The starting design was a nanobody directed at a TlpA family protein disulfide reductase from Flavobacteriaceae, or possibly one domain of that protein. Every structure and outcome described here was computed, and none was measured in an assay.

Target: MSGKKINSESLKGKPTIINFWFSNCAPCIEEMPLLNEIKSEFGNEVNFISMTFQNQNEVNEFLRAHDFDFTHIVDSKDYIRTFGTFGYPKTLILDKDLVIVEIEKMIPKDTENEEKNKAEFKAQLSEKLNELKKR

Starting nanobody: QVQLVESGGGLVQAGGSLRLSCAASGISISTLYLAWYRQDPGKQRALVARINPGGGTDYDDSVKGRFTISRDNAKNTVHLQMNSLKPEDTAVYYCNAISAELLEDYWGQGTQVTVSS

Residues are numbered sequentially along each chain, not by an antibody scheme. The nanobody sat mainly on its CDR3, where I98, A100 and L103 covered a largely hydrophobic patch formed by the target's F22, F53, I80 and Y88. Nearby, the backbone of binder L102 hydrogen-bonded to target R81, and binder E104 formed a salt bridge with target K77. Binder D105 hydrogen-bonded to target Q54 but lay close to the like-charged target E58.

Outside CDR3, binder Y33 rested against target F22 and N24, and binder R50 hydrogen-bonded to the backbone of target S23. The framework also took part: Q44 and R45 met target E61, and W107 hydrogen-bonded to target E58.

## Mutant 1: I98L

The CDR3 mutation I98L made the modelled interaction much weaker. Isoleucine had nestled against target F22, N24 and F53, but with leucine the complex could not be placed reliably. The two residues are isomers, so shape probably mattered: isoleucine branches at the beta carbon, leucine one atom further out. The starting design remained the running best.

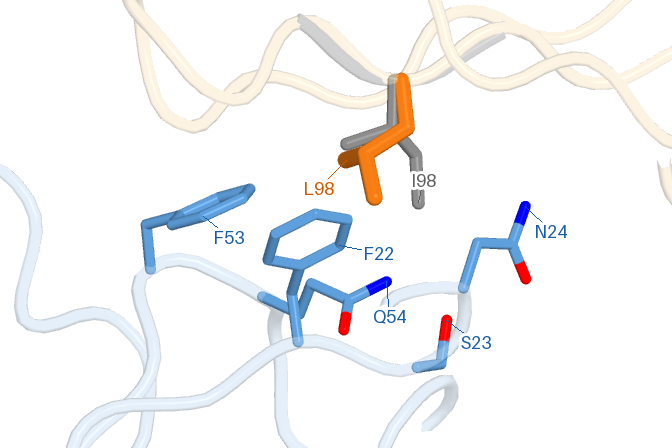
I98L laid onto the earlier design's pose near target F22, N24 and F53, with the old side chain gray, the new one orange and target residues blue. Each close-up shows one of several predicted models, with close polar atoms joined by dashes; the text counts only contacts that most of the models share.

## Mutant 2: I98T/D105S

Together, I98T/D105S in CDR3 were predicted to be beneficial. Threonine, also beta-branched, stayed against target F22 and F53. Serine gave up aspartate's hydrogen bond to target Q54 and made one to target E58. Elsewhere, binder R45 lay more closely against target E61, while binder R50 lost its bond to target S23.

Replacing a negative charge beside a glutamate with a hydrogen-bond donor plausibly helped, although this mutant alone could not separate the two mutations. Both were carried into the new running best.

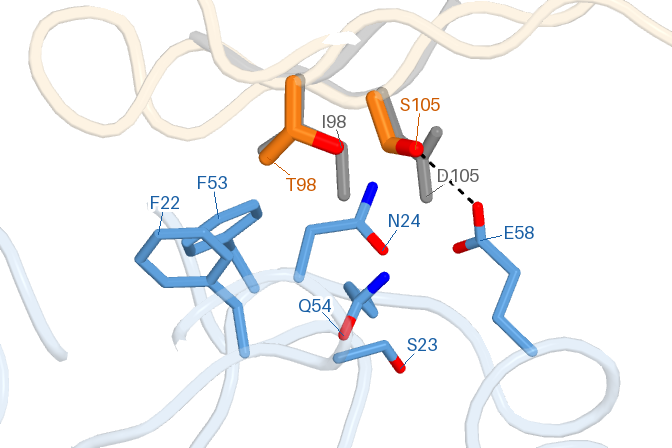
I98T/D105S with target F22, F53, Q54 and E58.

## Mutant 3: N96D

With N96D, at the base of CDR3, the modelled interaction got weaker. Aspartate hydrogen-bonded to target N24 just as asparagine had. The losses lay elsewhere, in the salt bridge from binder R45 to target E61 and the bond from binder S105 to target E58. The added negative charge may have disturbed the fit against this acidic stretch, and the mutation was dropped.

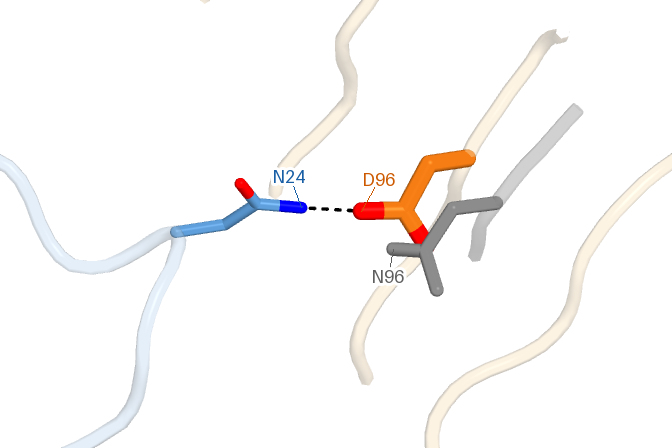
N96D beside target N24.

## Mutant 4: A35L

A35L, at the end of CDR1, was predicted to be strongly deleterious and was not kept. Alanine had only grazed target N24, and leucine left no dependable model of the complex. The light contact evidently did not mean spare room; the larger side chain may have crowded the target or neighbouring binder residues.

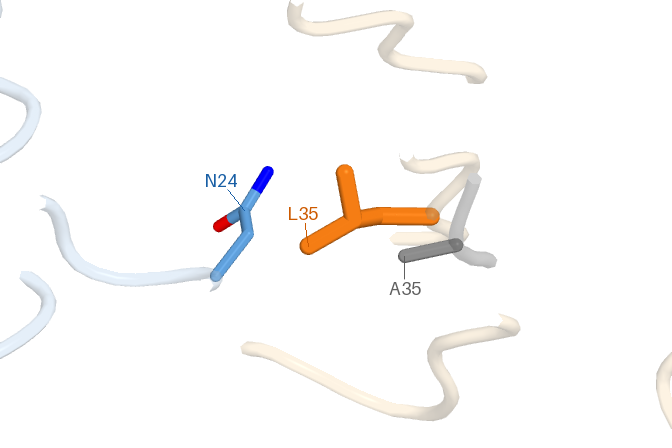
A35L next to target N24.

## Mutant 5: L102Y/L103W

The CDR3 pair L102Y/L103W greatly weakened the modelled interaction. Binder L102 had bonded to target R81 through its backbone, while L103 lay among target F53, K77, I80 and Y88. With both aromatics in place, no convincing binding arrangement emerged. Their bulk was a plausible cause, but neither could be blamed individually, and both leucines stayed.

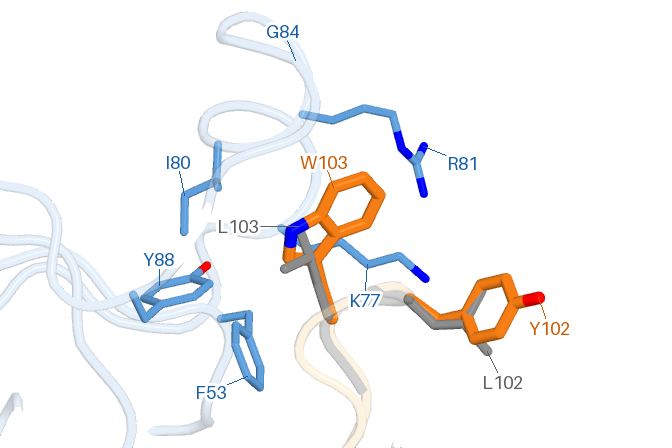
L102Y/L103W among target F53, K77, I80, R81 and Y88.

## Mutant 6: L103M

L103M was predicted to be neutral. Methionine retained leucine's contacts with target F53, K77 and I80 and touched R81 in place of Y88, while the backbone of binder L102 gained a hydrogen bond to target K77. A flexible hydrophobic chain of similar size apparently served about equally well, so the running best was unchanged.

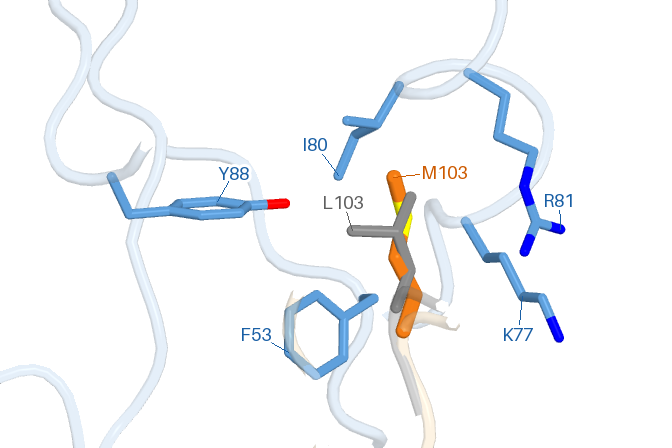
L103M with target F53, K77, I80, R81 and Y88.

## Mutant 7: L103F

For L103F, the modelled interaction became far weaker. Leucine's seat among target F53, K77, I80 and Y88 gave way to an uncertain placement of the whole nanobody. Since methionine had been tolerated, the site seemed to need a compact or pliable shape as well as hydrophobicity, which a rigid ring could not supply. Leucine was retained.

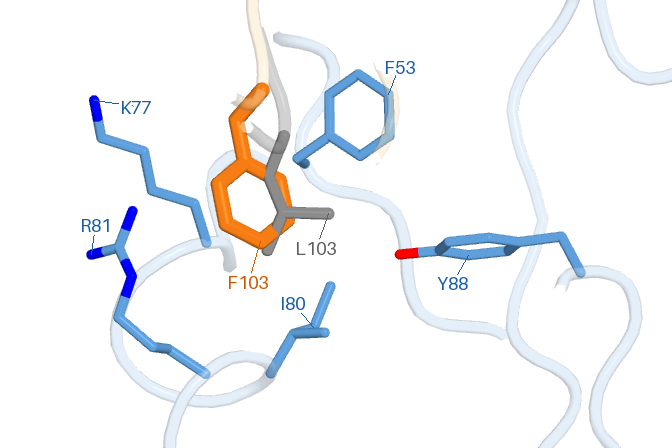
L103F amid target F53, K77, I80, R81 and Y88.

## Mutant 8: L103Y/S105T

The combination L103Y/S105T was predicted to be deleterious. Tyrosine lay against target F53, K77 and R81 but no longer reached I80 or Y88. Threonine only brushed target F53, Q54 and E58, without serine's hydrogen bond. Binder T98 gained a bond to target N24, but binder L102 lost its bond to target R81, and the framework loosened from target E61. Either mutation could have shifted the loop, and neither was carried forward.

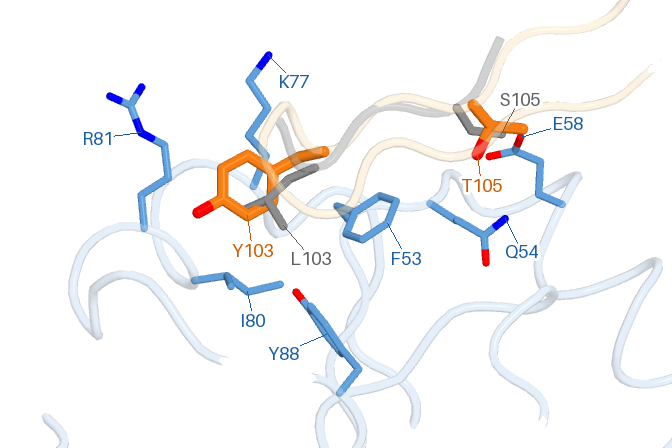
L103Y/S105T with target F53, Q54, E58, K77, I80, R81 and Y88.

## Mutant 9: S30R

The modelled interaction grew stronger with S30R in CDR1. Neither serine nor arginine touched the target consistently, so the contacts did not explain the gain. An effect on loop shape or long-range electrostatics was possible but unproven. This mutant became the running best.

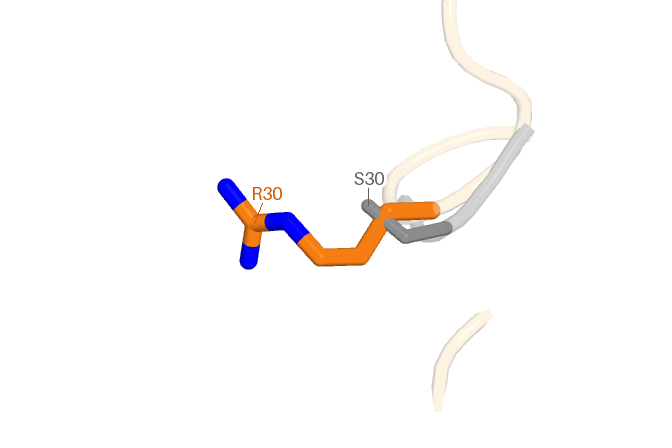
S30R, with no target residue close enough to be drawn.

## Mutant 10: T98I

T98I, restoring the original CDR3 residue, was predicted to be beneficial and joined the running best. Threonine had by now been both touching target F22 and F53 and hydrogen-bonding to target N24. Isoleucine kept only the aromatic contacts. Binder Y37 and N96 also lost their bonds to target N24, while binder Q44 gained one to target R64.

Hydrophobic contact from a beta-branched side chain thus seemed worth more than those polar bonds. The result also suggested that D105S had driven the gain in mutant 2.

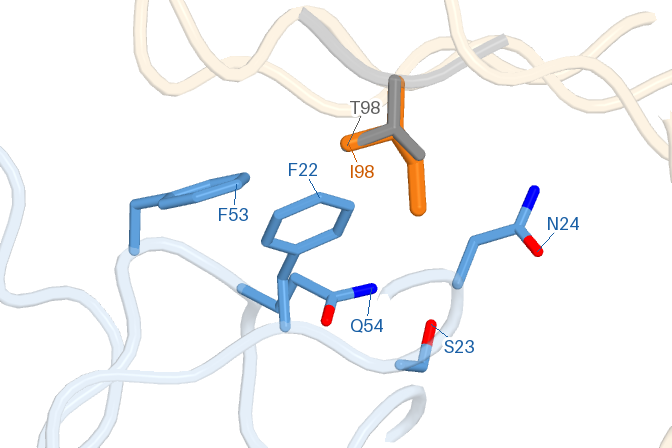
T98I near target F22, N24 and F53.

## Mutant 11: G56S

G56S in CDR2 left the modelled interaction essentially unchanged. Neither residue made lasting contact with the target, and a new backbone hydrogen bond between binder R45 and target E61 brought no evident advantage. Glycine stayed.

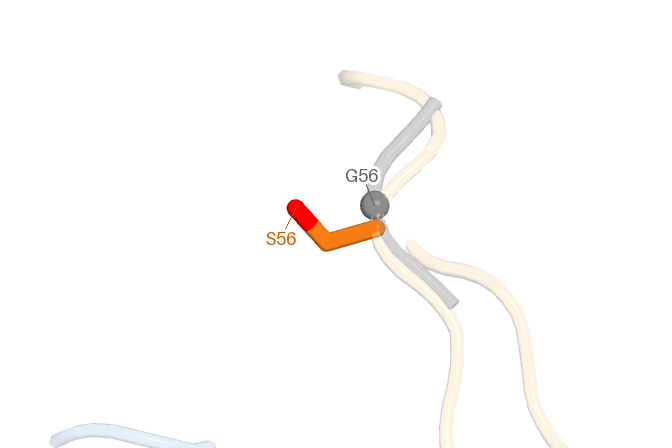
G56S, with no target residue near enough to show.

## Mutant 12: S105A

The CDR3 mutation S105A was predicted to be severely deleterious. Alanine lacks the hydroxyl through which serine had bonded to target E58, and the complex no longer settled into a trustworthy arrangement. So large an effect from one hydroxyl suggested that a polar contact here helped anchor the loop. Serine was kept.

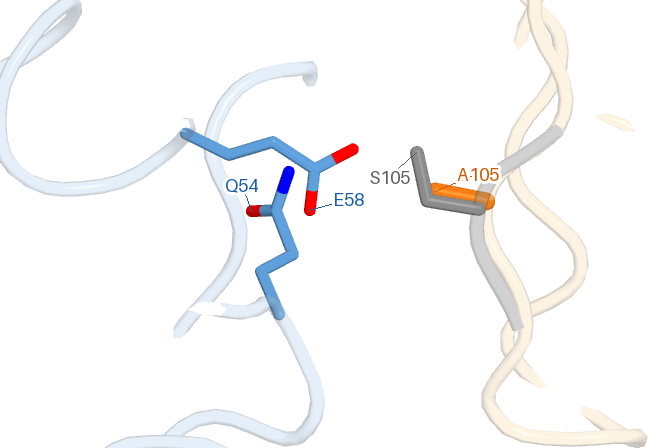
S105A beside target Q54 and E58.

## Mutant 13: A100R

Introducing A100R into CDR3 made the modelled interaction much weaker. Like alanine, arginine lay against target F22 and Y88, so the contacts alone did not account for the loss. A long, charged side chain may have been costly to accommodate against these rings. The mutation was set aside.

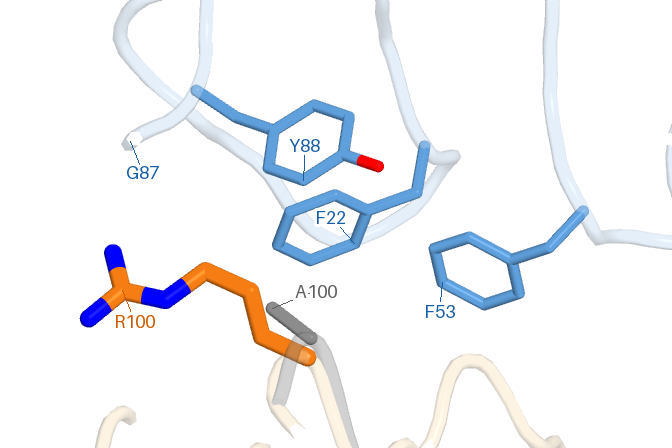
A100R with target F22, F53 and Y88.

## Mutant 14: R50I

A large weakening of the modelled interaction followed R50I in CDR2. Arginine had rested against target N24, whereas isoleucine yielded no credible complex. A shorter, branched, nonpolar residue may have suited this polar edge poorly, and arginine remained.

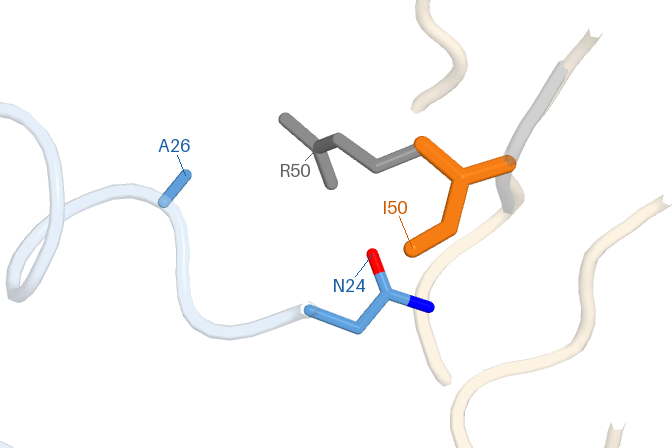
R50I laid onto the earlier design's pose near target N24 and A26.

## Mutant 15: S105F

S105F in CDR3 was predicted to be highly deleterious and was discarded. Serine's hydrogen bond to target E58 was removed, and the nanobody's position became uncertain. Phenylalanine added bulk in a polar setting, but alanine had also fared badly, so the missing hydroxyl may have been cause enough.

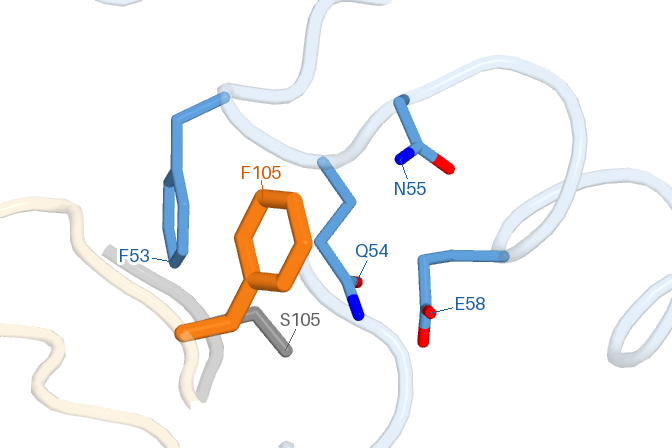
S105F near target F53, Q54, N55 and E58.

## What the predictions favored

The overall best was mutant 10, which differed from the start by S30R/D105S. Its modelled interaction was much stronger than the starting design's, although the predicted interface was only moderately confident.

Final nanobody: QVQLVESGGGLVQAGGSLRLSCAASGISIRTLYLAWYRQDPGKQRALVARINPGGGTDYDDSVKGRFTISRDNAKNTVHLQMNSLKPEDTAVYYCNAISAELLESYWGQGTQVTVSS

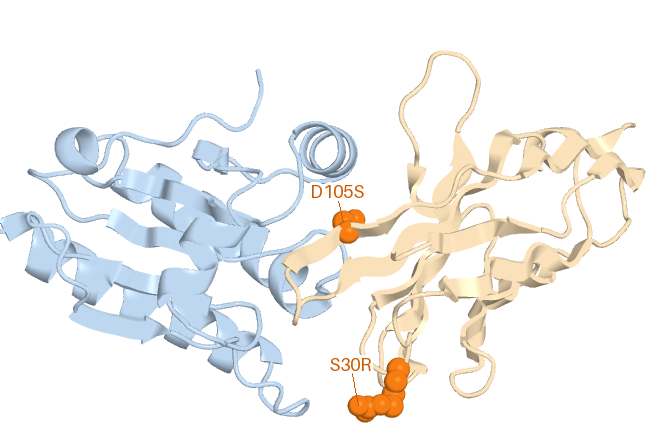
The whole final complex, with the target pale blue, the binder pale orange and the side chains changed by S30R/D105S as orange spheres.

The predictions favored a closely fitted CDR3 over the target's hydrophobic patch. That meant beta-branched isoleucine at binder position 98 against target F22 and F53, small alanine at 100 against target F22 and Y88, and leucine or methionine at 103 against target F53, K77 and I80. At the polar rim, they favored serine at binder position 105, donating a hydrogen bond to target E58.

Near target N24, the binder did better keeping A35, R50 and N96, and its R30 was favored for reasons the contacts left open. The salt bridges from binder R45 to target E61 and from binder E104 to target K77 were present in both the starting and final designs, as was the bond from binder W107 to target E58, but none of these residues was mutated.

The predictions argued against leucine at binder position 35 or 98, isoleucine at 50, aspartate at 96, arginine at 100, aromatic rings at 103, and nonpolar or probably acidic side chains at 105.